Substitutions in a minibinder against a TlpA family protein disulfide reductase

The target is a TlpA family protein disulfide reductase from Saprospiraceae, possibly a single domain of it.

Target sequence: MFYTALFILSFYSFPASGVLPNALTLPTKDTLFIPVYNYDELKPLITKDNDTTYVINFWATWCTPCVQELPYFVELNKTFKNQAFRLILVSLDFKKDYIRKLQPFVVERSLESNVVVLEDNHSSYWIDDIDKTWSGSIPATLVFKGNQRAFYERTFHDPDELKEIVKPYLNL

Starting binder sequence: MLEINDKGEKSRTRPLDAEVRGRKFTLLGLQLEPDEETNGAEYIAMARFRDENGEDFEVETLVPRSELTEETVIAALLDEYLDQ

In silico complex, binder last:
């Protein structure tokens, strides 16, 4: 019985993940499950030097053109699921909106495995560090594999446009 | 320039320089949404700014529907921040 395992953990030392194992934790809509990173924590995820092709999209729920193009990134992710490929959707949502807007948006669109939040109050540094040409406007997209990279401060018009940008990194 | 979605929410995604009370700021993002408690007579404005020291902050305020220009909304938000 699932409940029986919970009872044992109430009276002894537990893992660093809290009093109860994750399997016994019952998430609610009022509990944030989307990872929140400062830039020092995000940077290793977007500067990896390996044979995987990464697409990093900077967006927010309040950004109309960002939301309009998200289906194209979803299609990209489905198309290359069997390749060495990873999509990371970095939210720049307001802190007060993480639970109110971002989390429901992510669940409704089944983006739980792709969305992280960047929360860092030194944007003059991390905008420049990500790409010196970036104004900080969203949507913005970084595509990279090892030393090959391109940065796009623009909206995409359809999923084929994105696929053609990514294919060369995958030798397709 | 403010962009409007199909829910009547307005936003700005491009940075914009602003100055209030002799202090300089950069708007990094702005959202306006109708306040449902007032049946849209007021809007909830929320924004992220960068100050002169390169420090970001978020601020929100209520703005009457009759005062929904970028200039009036930015001024209201920065006045809210500076009055703290």
């Amino acid at each position: 019985m699932f409940y029986t395992a919970l009872f044992i953990l109430s009276f002894y030392s537990f893992p660093a993940s809290g009093v109860l194992p994750n399997a016994l934790t019952l998430p609610t809509k009022d509990t944030l499950f989307i990872p929140v990173y400062n830039y020092d924590e995000l940077k290793p995820l977007i500067t990896k030097d390996n044979d995987t092709t990464y697409v990093i999209n900077f967006w927010a729920t309040w950004c109309t053109p960002c939301v309009q193009e998200l289906p194209y990134f979803v299609e990209l992710n489905k198309t290359f699921k069997n390749q060495a490929f990873r999509l990371i959707l970095v939210s720049l949502d307001f802190k007060k909106d993480y639970i109110r807007k971002l989390q429901p948006f992510v669940v409704e669109r089944s983006l739980e495995s792709n969305v992280v939040v960047l929360e860092d109050n030194h944007s003059s540094y991390w905008i420049d560090d990500i790409d010196k040409t970036w104004s900080g406007s969203i949507p913005a997209t970084l595509v990279f594999k090892g030393n090959q990279r391109a940065f796009y401060e623009r909206t995409f018009h359809d999923p084929d446009e994105l696929k053609e940008i990514v294919k060369p990194y995958l030798n397709l | 320039m403010l962009e409007i979605n199909d829910k009547g929410e307005k936003s700005r995604t491009r940075p914009l320089d602003a100055e209030v009370r002799g202090r300089k700021f950069t708007l990094l993002g702005l959202q306006l949404e109708p306040d449902e408690e007032t049946n849209g007579a007021e809007y909830i404005a929320m924004a992220r700014f960068r100050d002169e020291n390169g420090e970001d902050f978020e601020v929100e305020t209520l703005v009457p529907r009759s005062e929904l220009t970028e200039e009036t909304v930015i001024a209201a938000l920065l006045d809210e921040y500076l009055d703290q």

All structures and changes in binding described here are computed predictions, not measurements.

The first mutant introduces K24R and E37L into the starting design, which serves as the template until a mutant improves on it. Neither binder Lys24, in strand 4, nor Glu37, in a loop, is in steady contact with the target. The mutant is predicted to be a far worse binder. Arg24 and Leu37 also stay clear of the target, so the contacts do not explain the result.

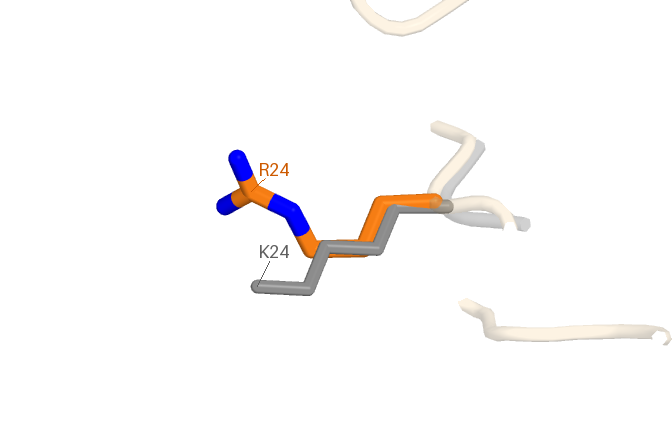
K24R, with no target residue near enough to draw; close-ups show the old side chain in gray, the new one in orange and any target residues in blue. Dashes in these pictures mark polar contacts in a single prediction; the description keeps to bonds found in a majority of the models.

R12E reverses the charge of binder Arg12, which lies in strand 2 and only grazes target Trp62. The computed effect on binding is a large impairment. The mutant cannot be placed on the target with confidence, a loss that so light a contact does not account for.

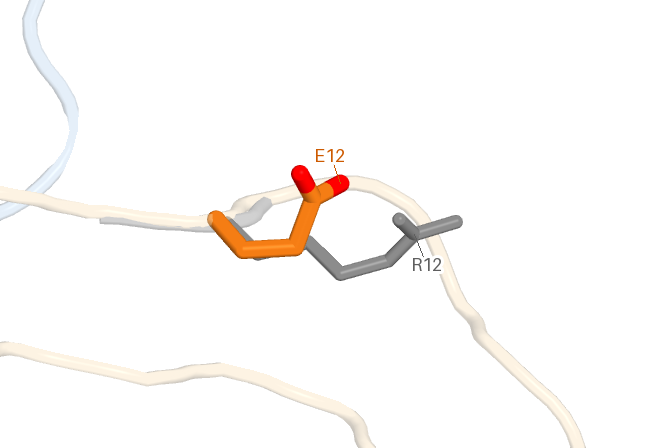
R12E, with no target residue close enough to show.

E3D shortens binder Glu3, which rests against target Pro65 from strand 1, and D56E lengthens Asp56 in strand 6. Asp56 pairs its backbone with that of target Asn121, hydrogen-bonds to the backbone and side chain of target Ser123, and lies against both residues. The double mutant's predicted affinity sinks far below the template's. No reliable binding mode emerges. An extra methylene could misalign the hydrogen bonds at position 56, but the two substitutions are not tested separately.

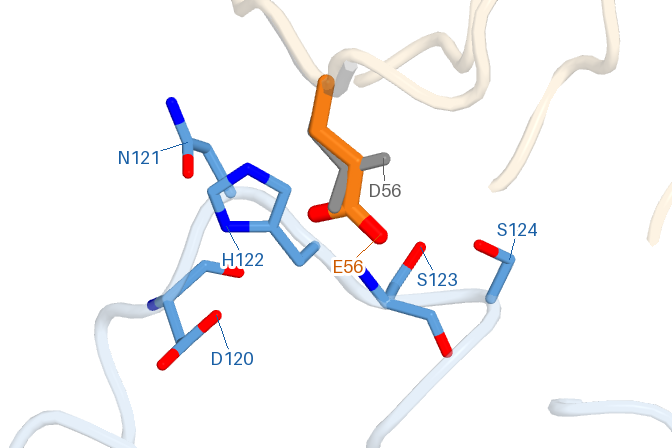
D56E laid onto the template's pose, with target Asp120, Asn121, His122, Ser123 and Ser124.

M46E is paired with T72I. Binder Met46, in strand 5, sits against target Phe94 and Lys96, while Thr72, in helix 1, has no lasting target contact. This mutant is expected to be a worse binder. Glu46 keeps both contacts and adds a salt bridge to Lys96, but it also approaches the like charge of target Asp97; Ile72 remains off the interface. Repulsion and the cost of desolvating a carboxylate beside Phe94 may outweigh the salt bridge, although T72I could contribute.

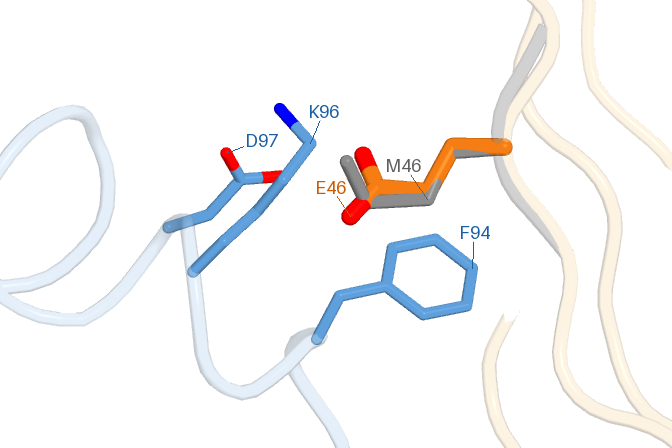
M46E beside target Phe94, Lys96 and Asp97.

R48E replaces binder Arg48 in strand 5, which hydrogen-bonds to the backbone of target Leu92 and Asp93 and leans on Phe94. Against this target, the prediction is a large impairment. The model no longer settles on a bound arrangement. Arginine can donate hydrogen bonds to backbone carbonyls and glutamate cannot, so the substitution probably removes an anchor.

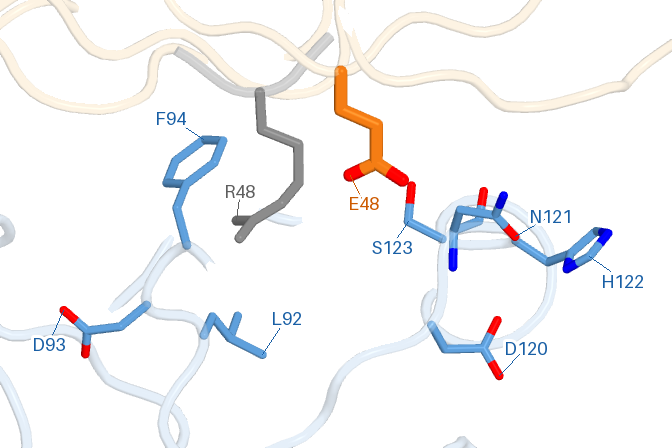
R48E with target Leu92 to Phe94 and Asp120 to Ser123.

R12F and R50L replace two binder arginines with hydrophobic residues. Arg12 brushes target Trp62, and Arg50, in strand 5, hydrogen-bonds to target Ser123 and rests on Ser124. Modelled affinity falls far below that of the template. Phe12 makes only glancing contact with target Trp62 and Ile138, and Leu50 still meets Ser124 but lacks the hydrogen bond. Elsewhere, binder Ser11 loses its packing against Trp62, and Thr13 loses both its packing and its hydrogen bond with Ile138. The damage appears to spread across the interface and cannot be assigned to either substitution alone.

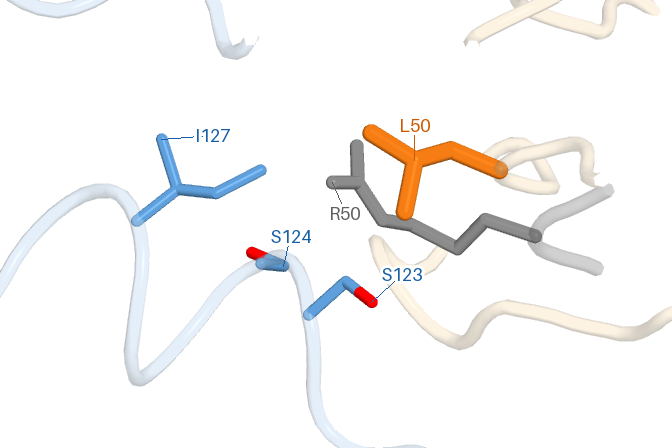
R50L beside target Ser123, Ser124 and Ile127.

E3W enlarges binder Glu3, next to target Pro65, while E58D shortens Glu58, a strand 6 residue that lies on target Phe94 and hydrogen-bonds to the backbone of Lys95. The pair is predicted to give a far worse binder. Its position on the target is uncertain. Aspartate may fall short of Lys95, or tryptophan may crowd Pro65, and this mutant cannot distinguish the two.

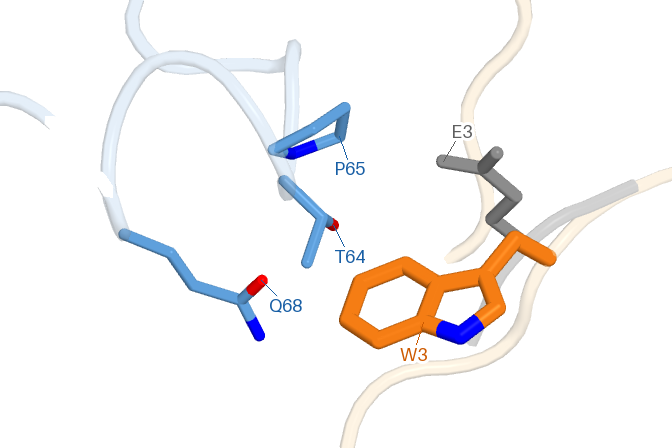
E3W laid onto the template's pose, with target Thr64, Pro65 and Gln68.

E58K changes only binder Glu58, reversing the charge that faces target Phe94 and the Lys95 backbone. The expected effect on binding is a severe impairment. No dependable complex is obtained. Lysine cannot accept a hydrogen bond from a backbone amide, and it may also be repelled by target Lys95 and Lys96.

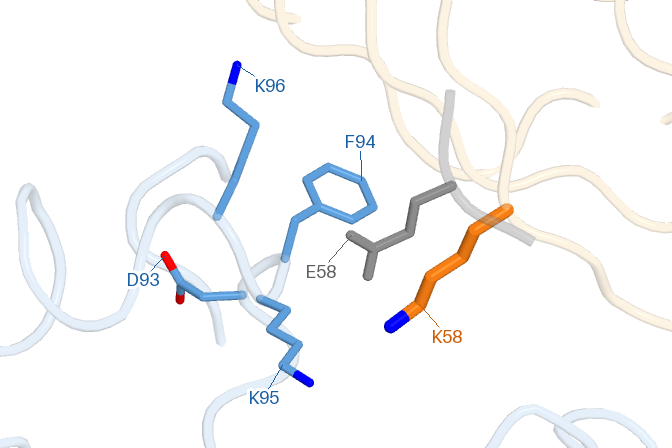
E58K with target Asp93, Phe94, Lys95 and Lys96.

Q31N is combined with D56E. Binder Gln31, in strand 4, touches target Trp62 and hydrogen-bonds to Lys101, while Asp56 holds target Asn121 and Ser123. The mutant's computed affinity drops far beneath the template's. Its contacts cannot be assigned reliably. Both substitutions keep a functional group but alter its reach, which suggests that side-chain length matters. D56E is common to two heavily impaired mutants, although it is never isolated.

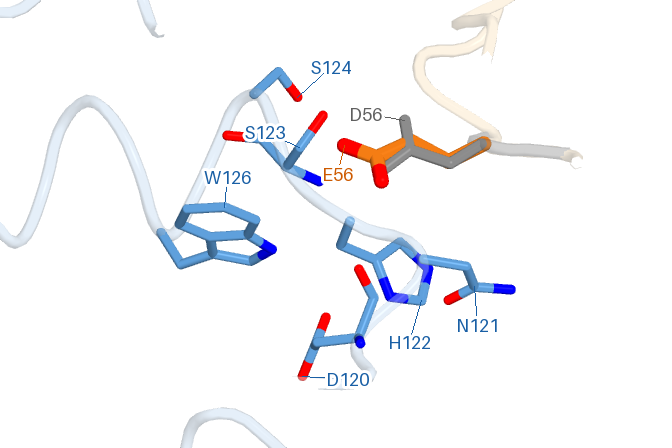
D56E laid onto the template's pose, with target Asp120 to Ser124 and Trp126.

L28V shortens binder Leu28, a strand 4 residue in marginal contact with target Trp62 and Ser123. The result is modelled as a far worse binder. No well-defined pose is found. The direct contacts explain little, but leucine may support neighboring interface side chains in a way that the smaller, beta-branched valine cannot.

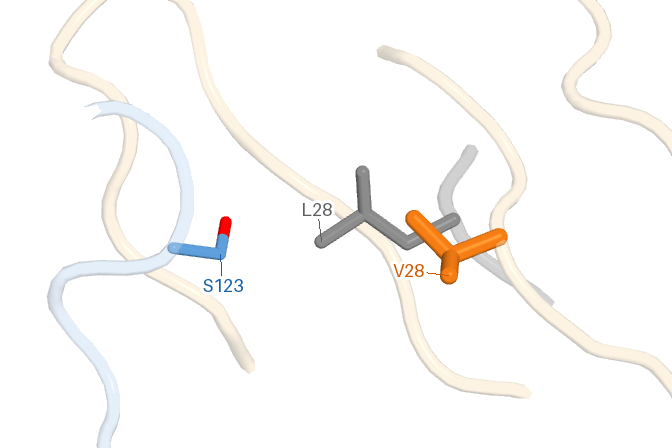
L28V near target Ser123.

E58Q removes the charge of binder Glu58 while preserving the length with which it reaches target Phe94 and the Lys95 backbone. The predicted consequence is a large impairment. The binding mode is again unresolved. Since glutamine can still accept a hydrogen bond, the negative charge itself probably matters, consistent with E58K. The mutant containing E58D hints that length matters too.

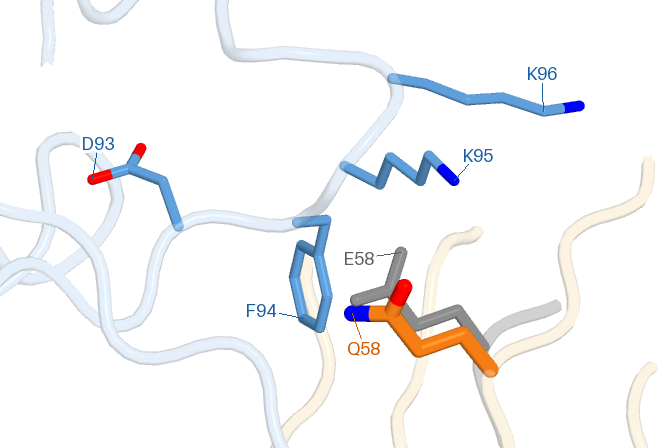
E58Q with target Asp93, Phe94, Lys95 and Lys96.

R48S puts a small, neutral residue in place of binder Arg48, the partner of target Phe94 and the Leu92 and Asp93 backbone. Expected affinity sinks far below that of the template, which is still the starting design. The mutant has no convincing placement on the target. Serine and glutamate both fail here, so the likely cause is the loss of arginine's reach and hydrogen-bond donors.

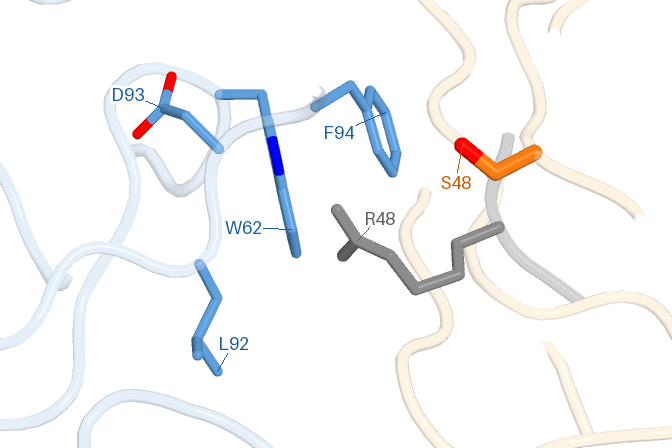
R48S with target Trp62, Leu92, Asp93 and Phe94.

R65E reverses the charge of binder Arg65, a loop residue without a steady target contact. The mutant is predicted to be a better binder and becomes the template. Glu65 has no stable partner on the target either, so the contacts do not explain the gain. A more negative binder might suit the basic patch of target Lys95, Lys96, Arg100 and Lys101 at long range.

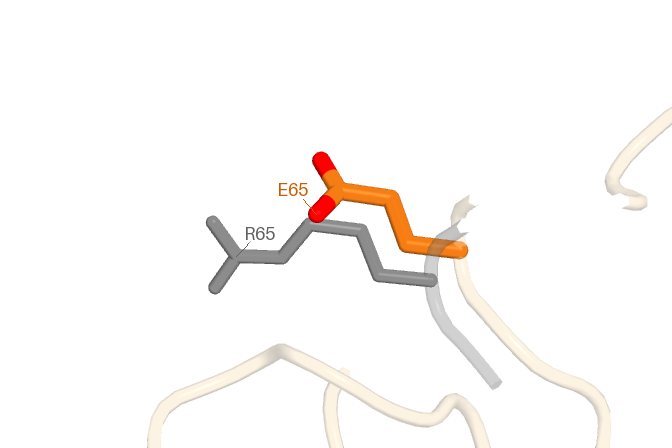
R65E, with no target residue close enough to show.

M46E and S66D are added to the template carrying R65E. Binder Met46 rests on target Phe94 and Lys96, and loop residue Ser66 makes no persistent target contact. The computed effect on binding is an impairment, and neither substitution is kept. Glu46 again retains the packing, bridges to Lys96 and sits near target Asp97. Asp66 stays off the interface, and binder Gln31 regains a hydrogen bond to target Lys101 that this template lacks. Two similar results with different companion substitutions point to Glu46 as the probable cause.

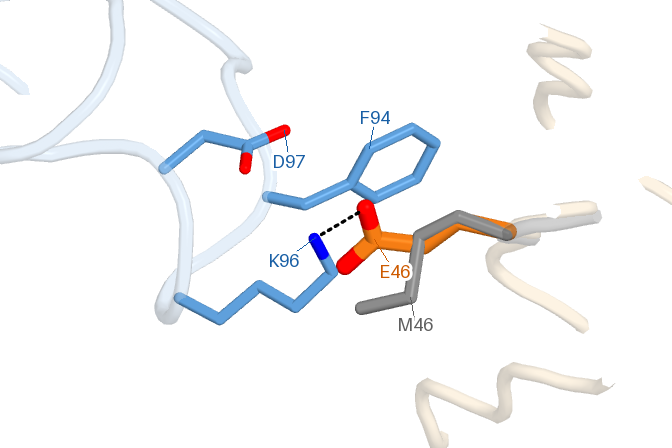
M46E with target Phe94, Lys96 and Asp97.

I4V and R14G each make a binder side chain smaller. Ile4, in strand 1, skims target Thr64, while loop residue Arg14 lies against target Ser137 and, in this template, forms a salt bridge with target Glu153. The mutant's predicted affinity rises above the template's, and both substitutions are carried forward. Val4 has no steady target contact, and Gly14 hydrogen-bonds to Ser137 through its backbone. Binder Glu3 leaves target Pro65, and the Thr13 backbone loses hydrogen bonds to target Ser137 and Ile138. Glycine may let the loop settle with less strain, but the contacts alone do not explain the gain, and neither substitution can be credited separately.

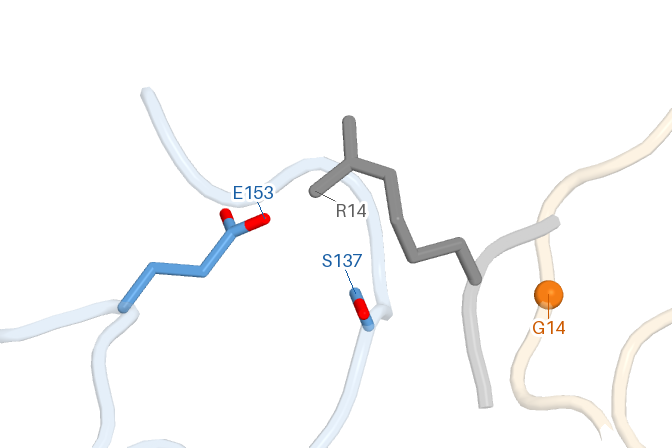
R14G beside target Ser137 and Glu153.

S11T adds a methyl group to binder Ser11, a strand 2 residue that nestles against target Trp62 and hydrogen-bonds to its backbone. On this target, the modelled effect is a large impairment, and serine is retained. Thr11 keeps both contacts and adds a hydrogen bond to target Thr64, but binder Thr13 no longer rests on target Ile138. The branched side chain may displace the strand enough to cost more than the new bond provides.

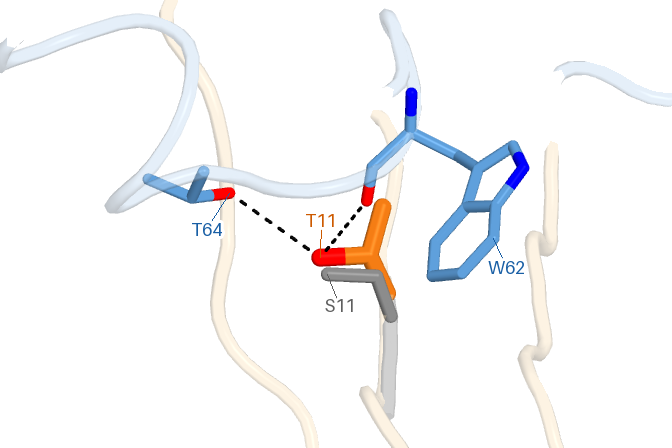
S11T beside target Trp62 and Thr64.

The best design overall carries I4V, R14G and R65E. It is predicted to bind far better than the starting design, and its interface is modelled with confidence.

Final binder sequence: MLEVNDKGEKSRTGPLDAEVRGRKFTLLGLQLEPDEETNGAEYIAMARFRDENGEDFEVETLVPESELTEETVIAALLDEYLDQ

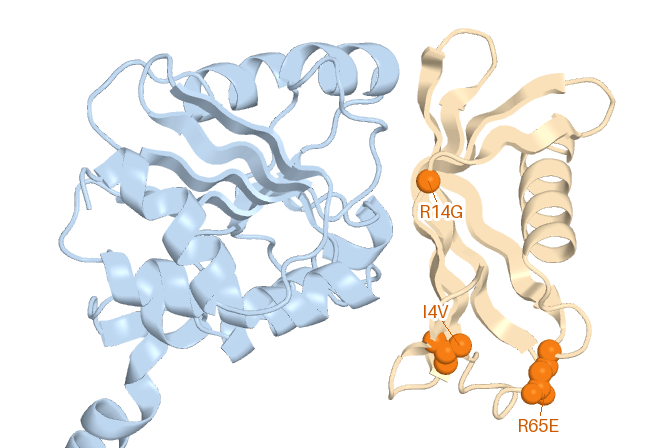
The final complex, with the target in pale blue, the binder in pale orange and the substitutions I4V, R14G and R65E marked by orange spheres.

The predictions favor a binder whose sheet offers closely fitted polar side chains to the target's exposed backbone. The clearest preferences are for arginine at binder position 48, reaching target Leu92 and Asp93, glutamate at 58, reaching Lys95, and a small serine at 11, against Trp62. Double mutants give less direct support to binder Asp56 and Arg50 around target Ser123, Gln31 beside Trp62, and uncharged Met46 on Phe94. The final model also places binder Thr13 against target Trp62 and Ile138, and pairs binder Glu9, Glu33 and Glu60 with the target's basic patch, although these binder positions are untested.

The predictions also favor Glu65, and Val4 together with Gly14, while retaining Arg12 and Leu28 despite their light contacts. They disfavor acidic residues at binder positions 12, 48 and probably 46, and they caution against even conservative changes to the side chains that hydrogen-bond to the target's backbone.